# Nanobody swaps against L-fuculose-phosphate aldolase

Target, L-fuculose-phosphate aldolase from Streptosporangiales: MSQTPRSPAPLPLGDSDVAAARDALLGAVTDLFASDVMSKSGHGNASVRVPGTPDRLLLTSRGLLRGIGPEEFAVVTLDGDLVAGWLAPENEEIVRMHTEVYRARPGTGSVVHTHSPFVTAYAVAGRELPARYESLLRAGQTEDVPVAPYGPRGSGRAVTQIVDTFTANPRSGAVLLANHGLLATGTDAAGAARLVVALEETAQVTLGATALGGALPLELEGGGR

Starting nanobody binder, numbered sequentially along the chain: QVQLVESGGGLVQAGDSLRLACAASGIAFDFYTMGWFRQAPGKEREYIARINWDGSDTYYADSVKGRYTISRDNAKNTAYLQMNSLKPEDTANYYCAASLLGNGAWTEDLIDYWGQGTQVTVSS

All structures and outcomes here are computed predictions, not measurements.

## Trial 1: p.Leu110Ile

Problem: The binder's CDR3 Leu110 rests against target Pro170, and its backbone hydrogen-bonds to target Arg171. True or false: p.Leu110Ile would cost some predicted binding.

Solution: True; predicted binding falls, and the starting design remains the reference. No reliable pose emerges. Leucine's shape may suit Pro170 better.

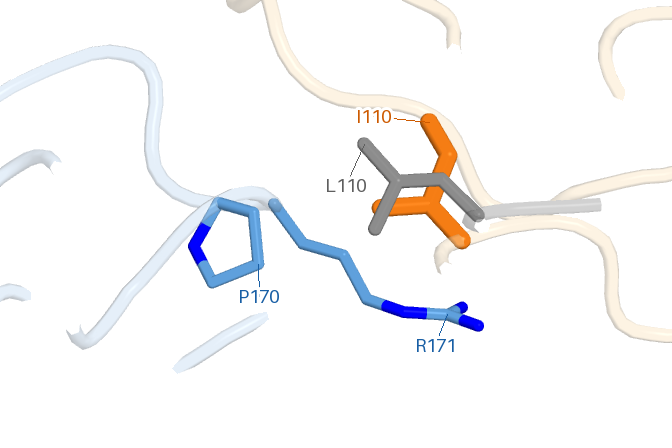
Binder p.Leu110Ile beside target Pro170 and Arg171, with the old side chain gray, the new one orange and target residues blue. Each close-up shows one of several predicted models, with close polar atoms joined by dashes; the text counts only contacts that most of the models share.

## Trial 2: p.Arg50Ser, p.Leu101Trp, p.Leu110Gln

Problem: The binder's CDR2 Arg50 grazes target Thr187, while CDR3 Leu101 meets target Arg171 and Leu110 meets both Pro170 and Arg171. Might this variant be expected to bind more poorly?

Solution: Yes, much poorer binding is expected, so the reference stands. The pose is uncertain. Tryptophan may be too bulky or glutamine too polar, but their effects cannot be separated.

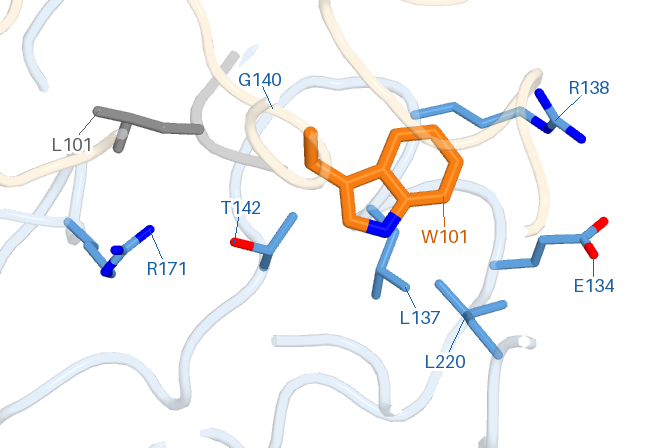
Binder p.Leu101Trp overlaid on the reference pose, near target Leu137, Thr142 and Arg171.

## Trial 3: p.Leu110Met

Problem: Methionine is a longer, more flexible alternative to the binder's Leu110, which contacts target Pro170 and Arg171. Would you keep this variant or drop it?

Solution: Drop it; predicted binding suffers, with no dependable pose. Since isoleucine also loses, hydrophobicity alone seems insufficient here.

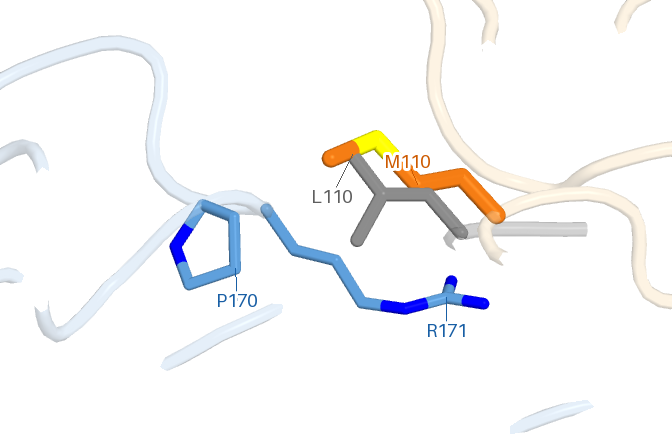
Binder p.Leu110Met beside target Pro170 and Arg171.

## Trial 4: p.Ala105Lys

Problem: The binder's CDR3 Ala105 has no consistent target contact. Would p.Ala105Lys be considered affinity-maturing?

Solution: No, it erodes predicted affinity and is discarded. The model cannot place the variant reliably, and the contacts offer no explanation.

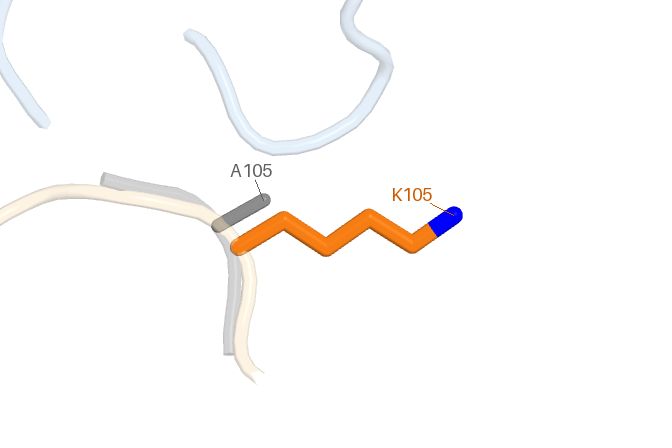
Binder p.Ala105Lys, with no target residue near enough to draw.

## Trial 5: p.Arg50Lys, p.Asp57Glu

Problem: In the binder's CDR2, Arg50 brushes target Thr187 and Asp57 brushes target Arg194. Do these charge-preserving swaps strengthen the modelled hold?

Solution: Yes, predicted binding strengthens, making this the reference. Lys50 presses against Thr187 and hydrogen-bonds to it, while Glu57 lies along Arg194 and forms a salt bridge. Glutamate's extra reach plausibly helps, though neither swap is tested alone. Binder Leu110 loses its backbone bond to target Arg171, and binder Asp112 its salt bridge to target Arg225.

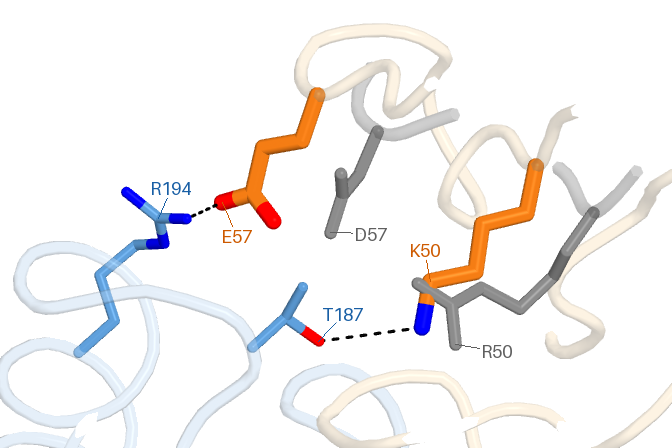
Binder p.Asp57Glu and p.Arg50Lys with target Thr187 and Arg194.

## Trial 6: p.Gly104Ser

Problem: The backbone of the binder's CDR3 Gly104 hydrogen-bonds to target Thr187. Does p.Gly104Ser give better predicted affinity than the reference has?

Solution: Yes, predicted affinity improves, and this becomes the reference. Ser104 only skims Thr187, but binder Asn103 gains a backbone-to-backbone bond with that residue as Lys50 loses its hydrogen bond. Serine may favor a better-fitting loop shape.

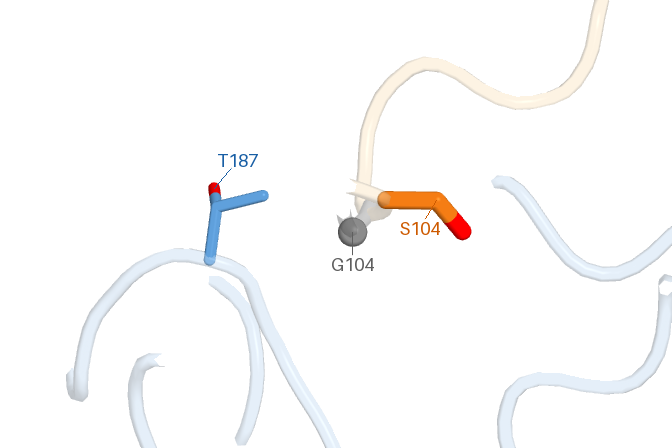
Binder p.Gly104Ser beside target Thr187.

## Trial 7: p.Tyr59Lys, p.Ala105Ser, p.Asp112Glu

Problem: The binder's CDR2 Tyr59 lightly touches target Thr187, Asp188 and Arg194. In CDR3, Ala105 now meets target Gly107, and Asp112 salt-bridges to target Arg171. True or false: these swaps would cost predicted binding.

Solution: True; the predicted loss is large, and the reference stays. No trustworthy pose results. Lysine near Arg194 could be repelled, but any of the swaps may be responsible.

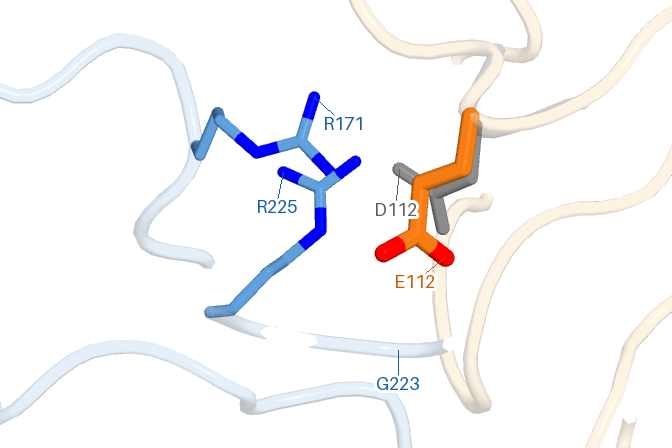
Binder p.Asp112Glu overlaid on the reference pose, near target Arg171 and Arg225.

## Trial 8: p.Asp109Glu

Problem: The binder's CDR3 Asp109 makes only glancing contact with target Arg171. Might p.Asp109Glu be expected to bind more poorly?

Solution: No; predicted binding is similar, and Asp109 is retained. Glu109 finds no lasting contact, suggesting this position contributes little directly.

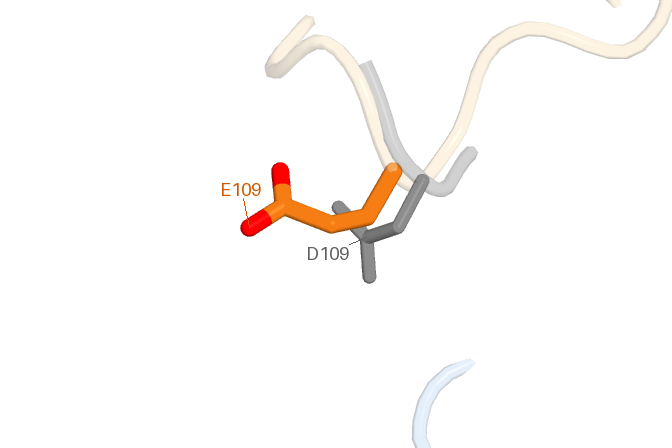
Binder p.Asp109Glu, with no target residue within drawing range.

## Trial 9: p.Trp53Tyr, p.Gly102Pro

Problem: The binder's CDR2 Trp53 lies against target Arg138, while CDR3 Gly102 has no regular partner. Would you keep this variant or drop it?

Solution: Drop it; predicted binding suffers badly and the pose is unresolved. Tyrosine offers arginine a smaller aromatic face, and proline restricts the backbone; either could matter.

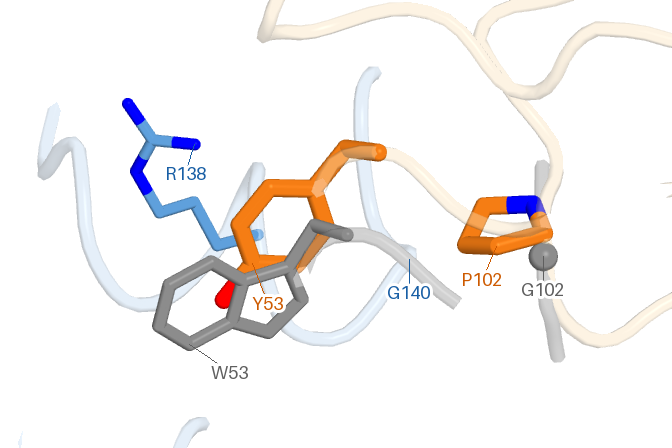
Binder p.Trp53Tyr and p.Gly102Pro near target Arg138 and Gly140.

## Trial 10: p.Gly102Leu

Problem: This swap adds a hydrophobic side chain at the binder's Gly102, which lacks a steady contact. Would it be considered affinity-maturing?

Solution: No, it sharply erodes predicted affinity and is set aside. Leu102 merely grazes target Ala139, Gly140 and Thr187. Despite some new packing elsewhere, binder Leu101 leaves target Thr142, and binder Asn103 loses hydrogen bonds to the backbones of target Thr185 and Gly191. The added bulk probably displaces the loop.

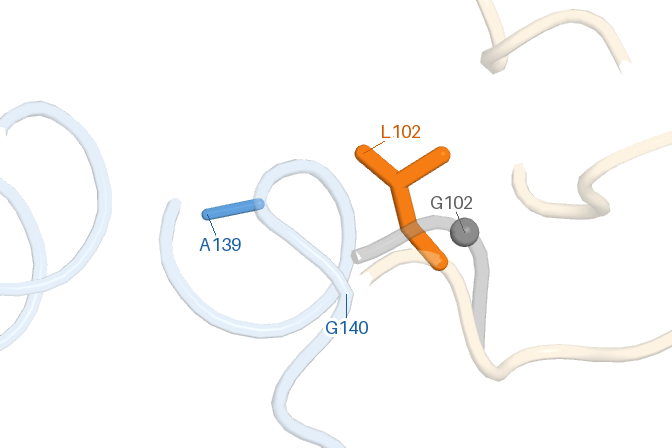
Binder p.Gly102Leu near target Ala139 and Gly140.

## Trial 11: p.Lys50Arg, p.Glu57Asp

Problem: The binder's Lys50 now just touches target Thr187, and Glu57 salt-bridges to target Arg194. Does restoring the original residues strengthen the modelled hold?

Solution: No, predicted binding gets far weaker, so Lys50 and Glu57 stay. Arg50 hydrogen-bonds to Thr187 and Asp57 keeps the salt bridge, but Asp57 sits close to the negatively charged target Asp188. Repulsion may contribute, as may the loss of binder Leu101's contact with target Thr142 and binder Asn103's with target Thr185.

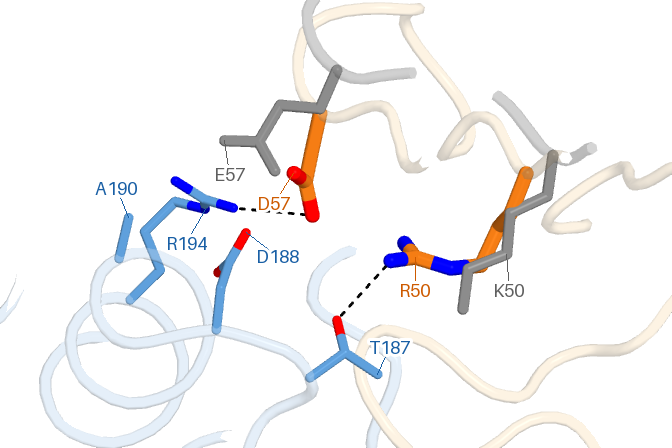
Binder p.Glu57Asp and p.Lys50Arg with target Thr187, Asp188 and Arg194.

## Trial 12: p.Gly102Lys

Problem: Lysine brings a flexible, charged side chain to the binder's Gly102, which has no stable contact. Does it give better predicted affinity than the reference has?

Solution: No, predicted affinity is far poorer, with no credible pose, and Gly102 stays. Every variant replacing it loses heavily, suggesting the loop needs glycine's small size or backbone freedom.

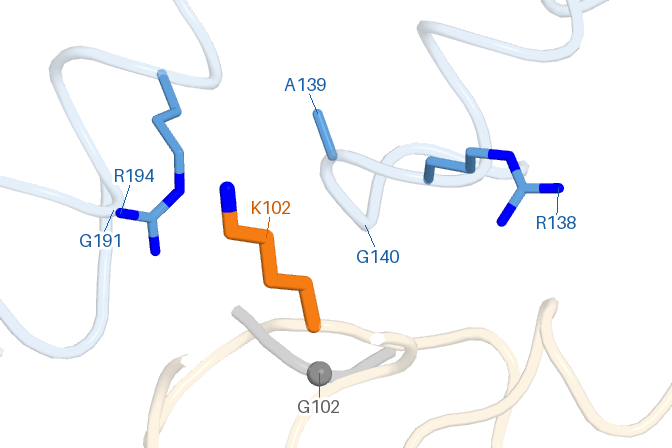
Binder p.Gly102Lys overlaid on the reference pose, near target Arg138, Gly140 and Arg194.

## Trial 13: p.Leu100Met, p.Ser104Leu, p.Glu108Asp

Problem: In the binder's CDR3, Leu100 nestles against target Thr142 and Leu220, Ser104 skims target Thr187, and Glu108 has no steady partner. True or false: these swaps would cost predicted binding.

Solution: False; predicted binding improves, giving a new reference. Met100 additionally reaches target Leu137 and Gly224, Leu104 leans on target Arg171, and Asp108 remains unengaged. Broader nonpolar packing may outweigh binder Asn103's lost bonds to target Thr187 and Gly191, although no swap earns individual credit.

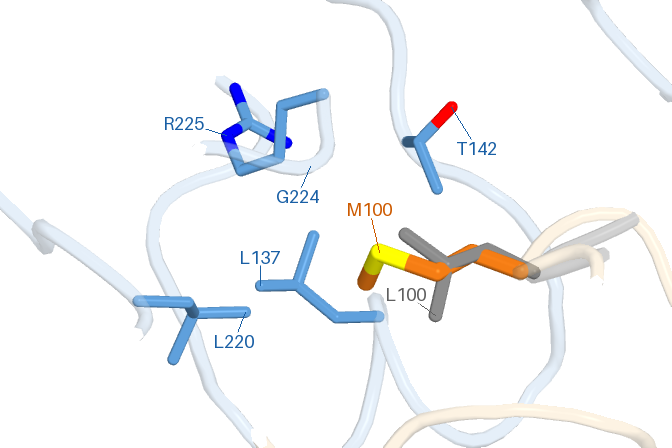
Binder p.Leu100Met among target Leu137, Thr142, Leu220 and Gly224.

## Trial 14: p.Asp30Ser, p.Tyr59Phe, p.Asp112Leu

Problem: The binder's CDR1 Asp30 forms a salt bridge and a backbone hydrogen bond with target Arg138. Binder Tyr59 hydrogen-bonds to target Arg194, and binder Asp112 salt-bridges to target Arg171. Might this variant be expected to bind more poorly?

Solution: Yes, far poorer binding is expected, and the reference holds. The pose is uncertain. Each swap removes an arginine's charged or polar partner, a likely combined cause.

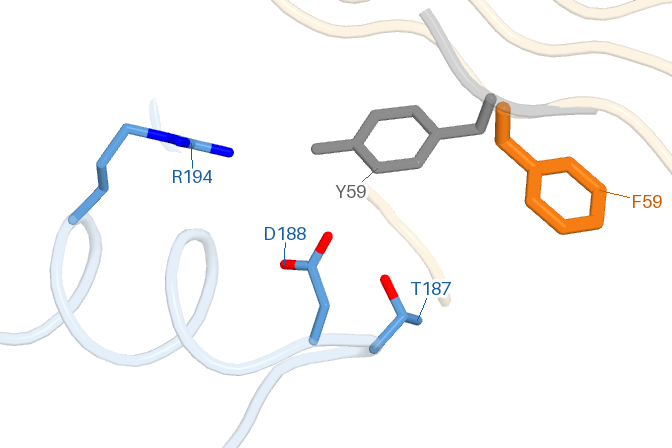
Binder p.Tyr59Phe overlaid on the reference pose, near target Thr187, Asp188 and Arg194.

## What this target wants

The best design, from trial 13, carries p.Arg50Lys, p.Asp57Glu, p.Leu100Met, p.Gly104Leu and p.Glu108Asp. It has a confidently modelled interface and is predicted to bind far better than the start.

Final sequence: QVQLVESGGGLVQAGDSLRLACAASGIAFDFYTMGWFRQAPGKEREYIAKINWDGSETYYADSVKGRYTISRDNAKNTAYLQMNSLKPEDTANYYCAASMLGNLAWTDDLIDYWGQGTQVTVSS

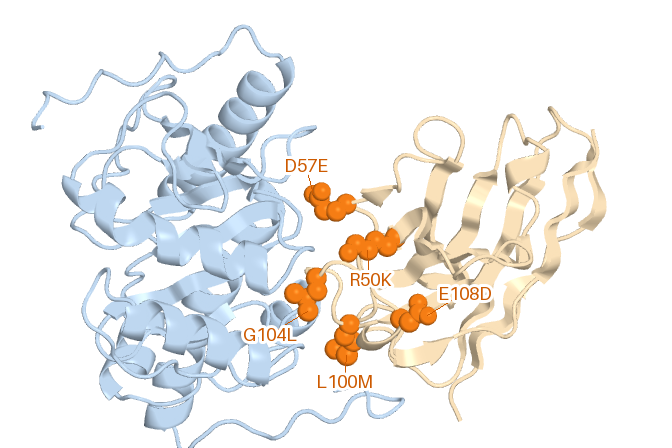
The final complex, with the target pale blue, the binder pale orange and side chains that differ from the start as orange spheres.

The predictions favor pairing the target's arginines with both an acid and an aromatic or aliphatic side chain. Target Arg138 takes binder Asp30 and Trp53; Arg194 takes Glu57 and Tyr59; Arg171 takes Asp112, Leu101 and Leu104. Binder Phe31 and Met100 supply nonpolar cover for target Leu137 and Leu220. Hydrogen bonds to the target's backbone complete the interface: binder Gly26 and Tyr113 to Gly222, Ala28 to Glu221, and Asn103 to Thr185.

In the binder, the predictions also favor keeping Gly102, Ala105, Leu110 and the Lys50–Glu57 pairing, while position 109 accepts either acid. They argue against adding bulk at 102 or stripping the arginines of their polar partners.